Biochemist: The target is a UEV domain-containing protein from Didymodactylos carnosus.

Target sequence: MAKQSQNEIDTMITKVKPKNRDLIRRDIMQALQRPASNLLLKINPYYFNDGSFKDLLCLAGTVAVNYKGNRYNIPIEIWLTDDHPNNPPMCYVKPTPDMYIAASANVESDGHIVIPYLKSWRHPSSDLANLIAQMSDVFGIQPPVYSNPSGANVARTPYPTQGRHI

Starting minibinder: MLAYLRYENGRRYRARLERRDGKLIARIEYPDGQRVIRTLHRGDEPNLYRTSRDNVKVWIEPA

A model of the two together, with the target as the first chain:
């Protein structure tokens, strides 16, 4: 199934009952129309740091980046708060088993994305479509993941291998 | 090492703990199969730890 219908998206929004339904619907629809990413809207429990949880809307999938002339698909999750778009979404890099987080100023060791666009998030100037574009730009300069080089097919890995600098 | 992380609200989640570079790394598995990593710092009571960013209390209990 390549794309979600507007009816599927509206059903999920209605089920979660976020505070700003019209605003969140438009923001989600605009984000899902981006050609450079492959995201789907889901409902999943979000586990807060205090151990509580709540079912939230989540955009999950990949964001495309160009790193040193190669295209990579970075697995991410974008979790929408109950008061979205007034609060920034909670965003994570979600490594598959064959990749690892490359912690930096833009991504924490647990995958939490902390780029400046999120730190300065302010409705209406901030939105999900521009957030995804910012992720592509930031991670195209410094990817948030690397794969374990096996030695055999390193050139064909879907993710860059981490180099060391002295 | 397998353990449980108990939060102040009474909820417990299963985790695999690993000590790295003077920090305690918890790989938490939630009931729906979601997995997250938390960095924990030792607190001021036995078995008490705190999350690094927001200083949330977590008690470590043996599995």

All structures and binding effects here are predicted from modelled interfaces, not measured.

What happens with Y30F and Q34R in the binder?

Structural biologist: Both original residues rest against target Y47, and Q34 also touches target W79 and hydrogen-bonds to the P45 backbone. The pair is expected to reduce affinity. No reliable pose emerges to separate their effects.

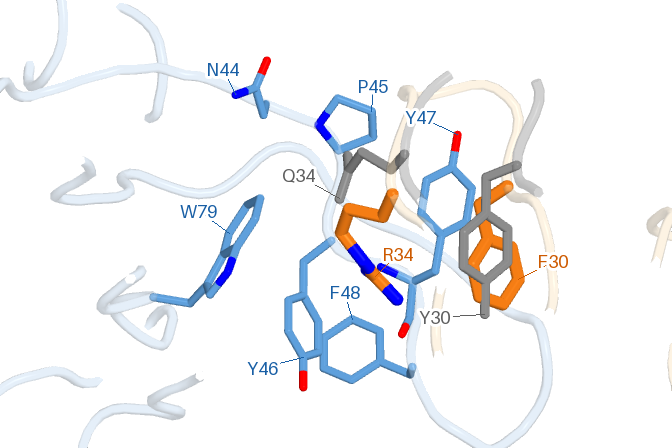
Y30F and Q34R on the earlier pose near target P45, Y47 and W79, with old side chains gray, new ones orange and target residues blue. Dashes in these pictures mark polar contacts in a single prediction; the discussion ignores those that don't recur across predictions.

Biochemist: And Q34R alone?

Structural biologist: This variant is less likely to bind, by the model. Its placement is uncertain, but a long, charged arginine may fit poorly where a neutral amide meets the target backbone.

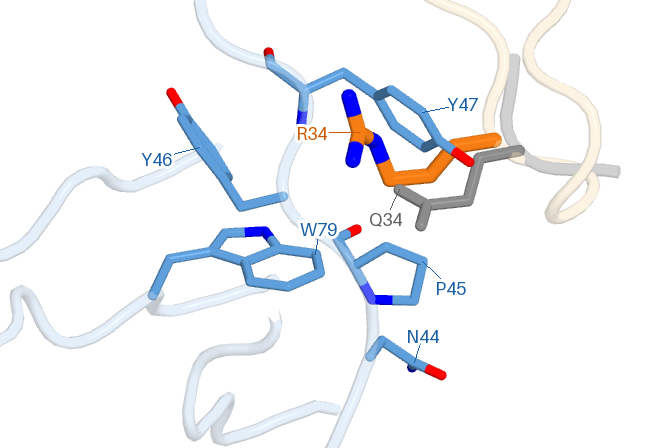
Q34R on the earlier pose, near target P45, Y47 and W79.

Biochemist: What about Y7V with R35Y?

Structural biologist: Y7 lies against target D50 and G51, while R35 hydrogen-bonds through its backbone to target K94. The replacements are expected to reduce affinity sharply. Without a dependable pose, neither can be singled out.

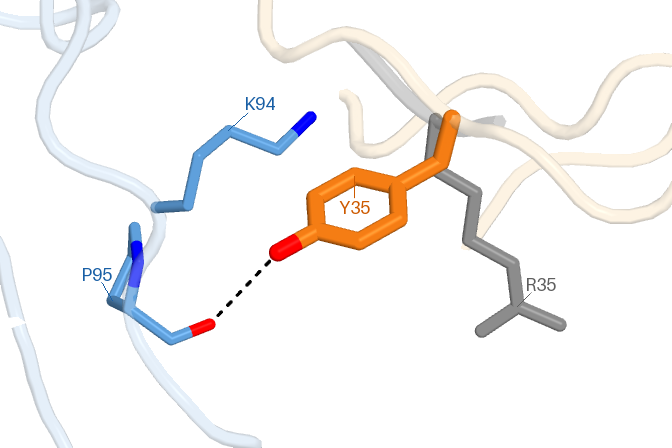
R35Y beside target K94 and P95.

Biochemist: How do R11Q and Q34S fare?

Structural biologist: R11 touches target F53, and Q34 bonds to the target's P45 backbone. By the model, binding is far less likely. The geometry is unresolved, though serine may be too short to keep that bond.

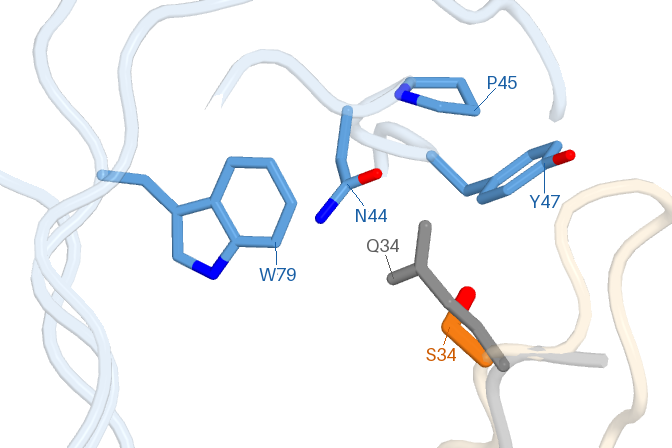
Q34S on the earlier pose, near target P45, Y47 and W79.

Biochemist: What does V56A do?

Structural biologist: V56, in the binder's sixth strand, contacts target N49 and D50. The replacement is expected to enhance affinity greatly, making this the running best. Alanine keeps the N49 contact, and binder N9 gains one with target G51. A smaller side chain probably lets this target loop settle closer.

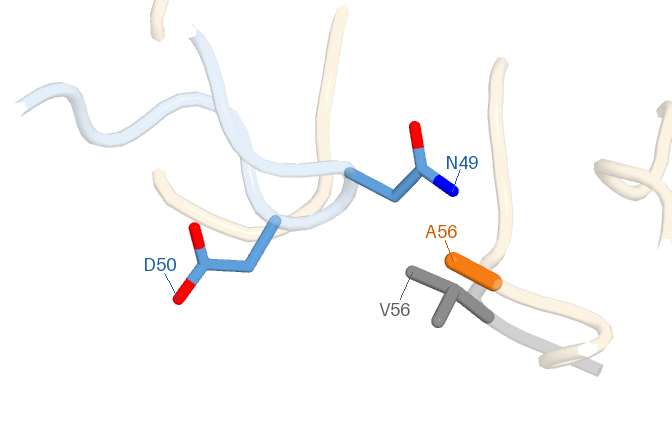
V56A beside target N49 and D50.

Biochemist: With A56 carried forward, what about I37M and R38Y?

Structural biologist: In the fourth strand, I37 touches target P95 and D110, while R38 hydrogen-bonds to target N49 and the Y47 backbone. This variant is much less likely to bind, by the model, and has no convincing pose. Losing arginine's hydrogen bonds may contribute.

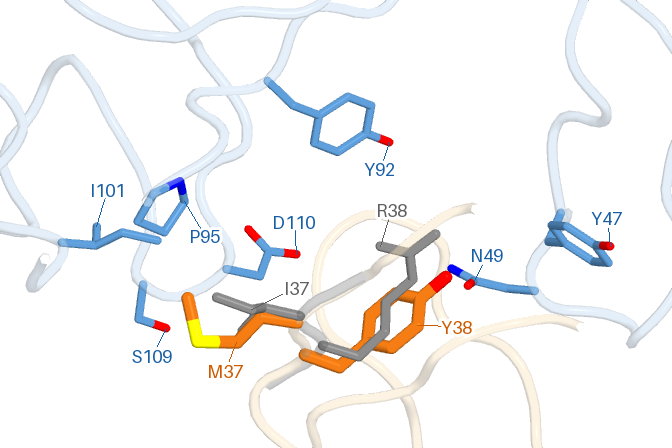
I37M and R38Y on the earlier pose, near target Y47, N49, P95 and D110.

Biochemist: And T51I?

Structural biologist: T51, in the fifth strand, sits against target N49. Replacing it is expected to reduce affinity substantially. Isoleucine only grazes target Y47, and the binder shifts: its Y13 loses packing with target G51, and its R53 loses packing with target E108 and a salt bridge to D110. The target's N49 amide may prefer a small, polar neighbour.

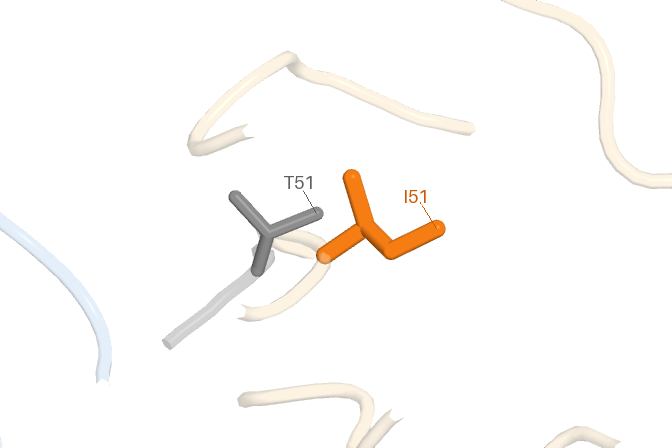
T51I, with the old binder laid onto the new pose.

Biochemist: What comes of V36L?

Structural biologist: V36, in the fourth strand, just brushes target K94. The model makes this variant less likely to bind. Leucine has only glancing contacts with target Y47 and K94, which do not explain the loss.

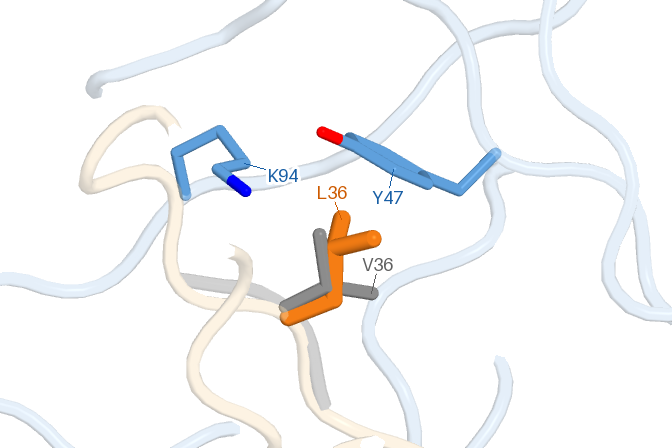
V36L beside target Y47 and K94.

Biochemist: Suppose R11Q is paired with Q34T?

Structural biologist: R11 contacts target F53, and Q34 bonds to the target's P45 backbone. Together the replacements are expected to reduce affinity greatly. The binder sits differently, with Q11 against target Y100 and T34 skimming target S109. Threonine, like serine, may lack glutamine's reach, but both come with R11Q, so the cause stays open.

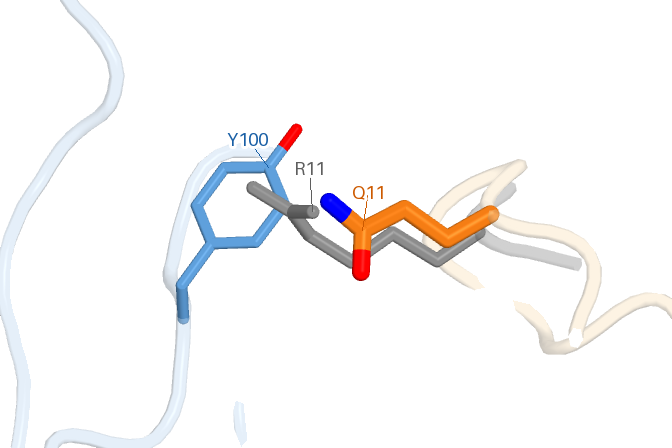
R11Q near target Y100, with the old binder laid onto the new pose.

Biochemist: How about R20L and D32M?

Structural biologist: R20, in the second strand, leans on target Y100, and D32, in a loop, on target P45 and Y47. Binding becomes far less likely, by the model, with no trustworthy pose. Both replacements trade a charge for a hydrophobic group, and either could be responsible.

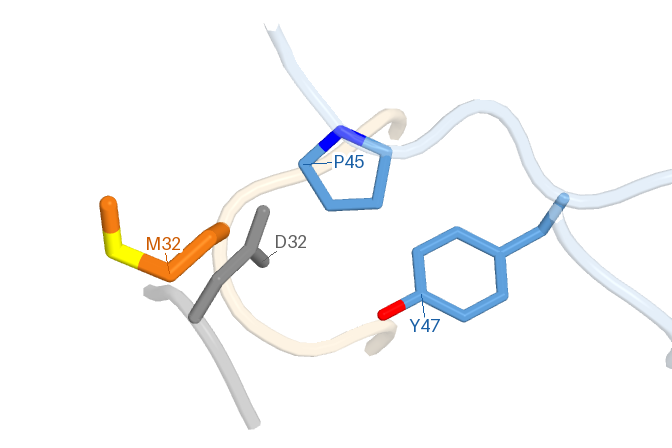
D32M beside target P45 and Y47.

Biochemist: And D32F with D54H?

Structural biologist: D32 meets target P45 and Y47, while the binder's loop residue D54 touches and hydrogen-bonds to target N49. This pair is expected to reduce affinity steeply. The binder cannot be placed reliably; rings may be too bulky at one or both sites.

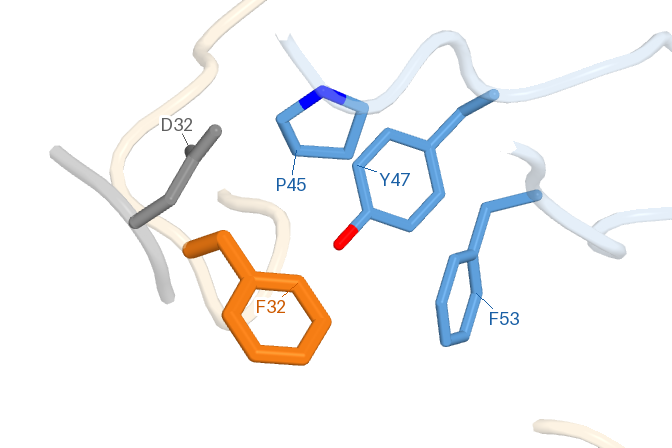
D32F near target P45, Y47 and F53.

Biochemist: What is the effect of R53A?

Structural biologist: From a binder loop, R53 forms salt bridges with target E108 and D110 and lies against E108 and H112. By the model, the variant is much less likely to bind. Alanine holds no lasting contact and the pose shifts, suggesting that this acidic patch needs a long, positive partner.

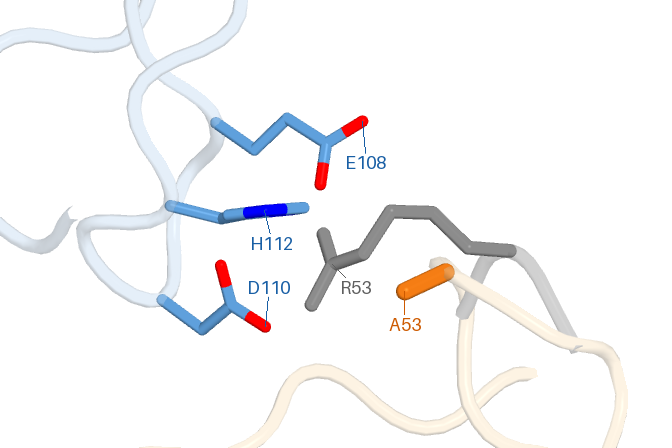
R53A near target E108, D110 and H112.

Biochemist: What about Y30W plus R38F?

Structural biologist: Y30 rests on target Y47, and R38 bonds to that residue's backbone and to target N49. The combination is expected to reduce affinity severely, and no clear pose results. Phenylalanine cannot supply arginine's side-chain hydrogen bonds, although tryptophan's bulk could also matter.

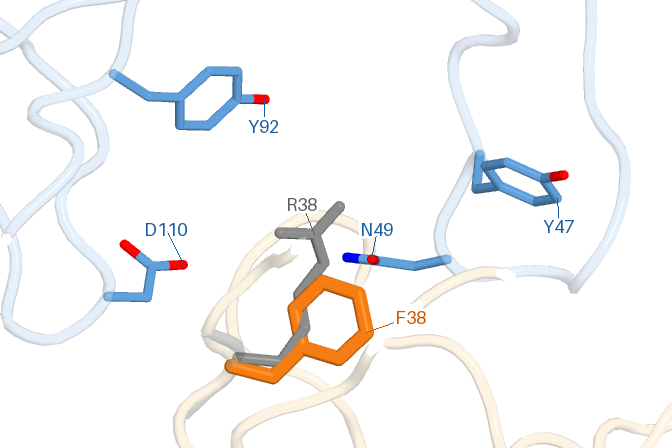
R38F near target Y47, N49, Y92 and D110.

Biochemist: How does D32P fare?

Structural biologist: The aspartate lies against target P45 and Y47. With proline, the binder is far less likely to bind, by the model. P32 keeps no steady contact, the pose moves, and binder Y13 loses its packing with target G51. Proline may distort the loop, or the site may simply favor a small, polar side chain.

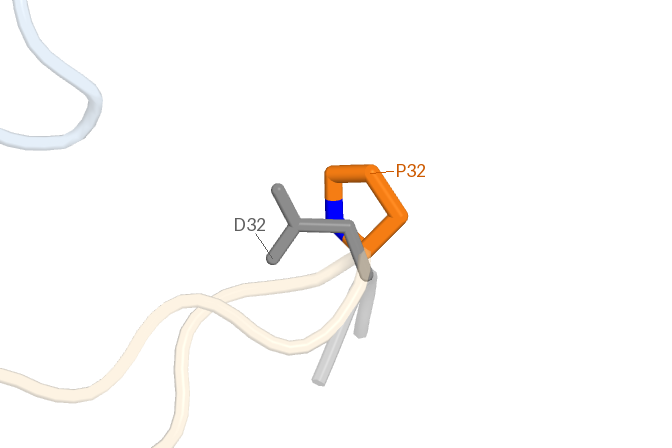
D32P, with the old binder laid onto the new pose.

Biochemist: And Y30F together with I37L?

Structural biologist: Y30, in the third strand, touches target Y47, and I37 touches target P95 and D110. The pair is expected to enhance affinity and becomes the running best. F30 and L37 keep the same partners, while binder Y13 loses its packing with target G51. A better shape fit is possible, but the contacts do not explain the gain or show which replacement provides it.

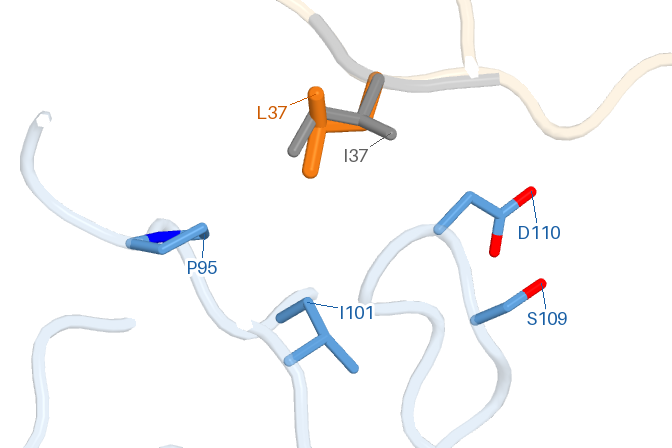
I37L near target P95, I101, S109 and D110.

Biochemist: On that background, what does A56M do?

Structural biologist: A56 sits against target N49. Methionine is expected to reduce affinity greatly. The binder adopts another pose, where M56 merely grazes target K94. As with valine, the larger side chain probably crowds the target's N49 loop.

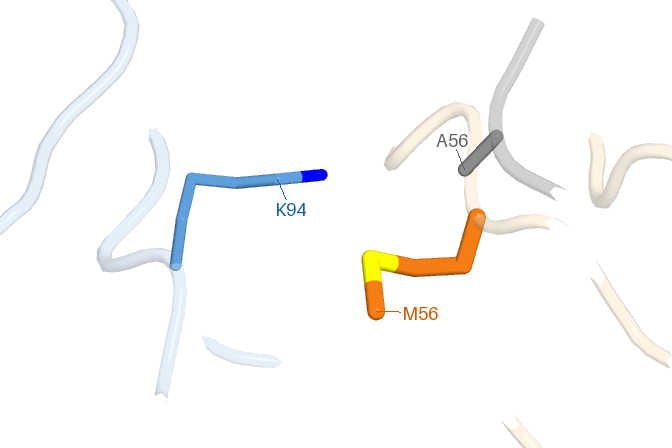
A56M near target K94, with the old binder laid onto the new pose.

Biochemist: Which design is best overall?

Structural biologist: The one carrying Y30F, I37L and V56A. By the model, it is far more likely to bind than the starting design, and its interface is confidently predicted.

Final sequence: MLAYLRYENGRRYRARLERRDGKLIARIEFPDGQRVLRTLHRGDEPNLYRTSRDNAKVWIEPA

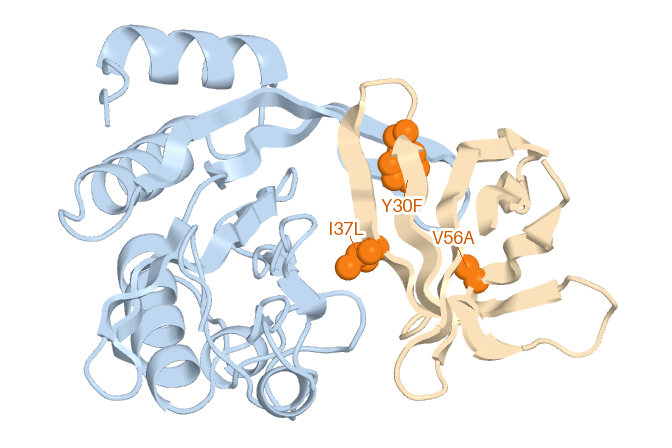
The final complex, with the target pale blue, the binder pale orange and side chains that differ from the start as orange spheres.

Biochemist: So what does this target want from a binder?

Structural biologist: The predictions favor surrounding target N49 with hydrogen-bonding partners, namely binder R38, T51 and D54, plus a small alanine at 56. Binder Y7, N9 and Y13 hold the adjoining target D50 and G51. Target Y47 is covered by the rings of binder Y13, F30 and P31 and by the short, polar D32, while binder Q34 offers an amide to the target's P45 backbone.

Elsewhere, they favor a positive R53 against target E108 and D110, an aliphatic residue at binder position 37 over target P95, and keeping binder R20 beside target Y100 and Y146.

They disfavor extra bulk at binder positions 36 and 56, isoleucine at 51, proline at 32, arginine at 34 and trimming R53. Aromatics at 38 also look unfavorable, though that evidence comes only from paired replacements.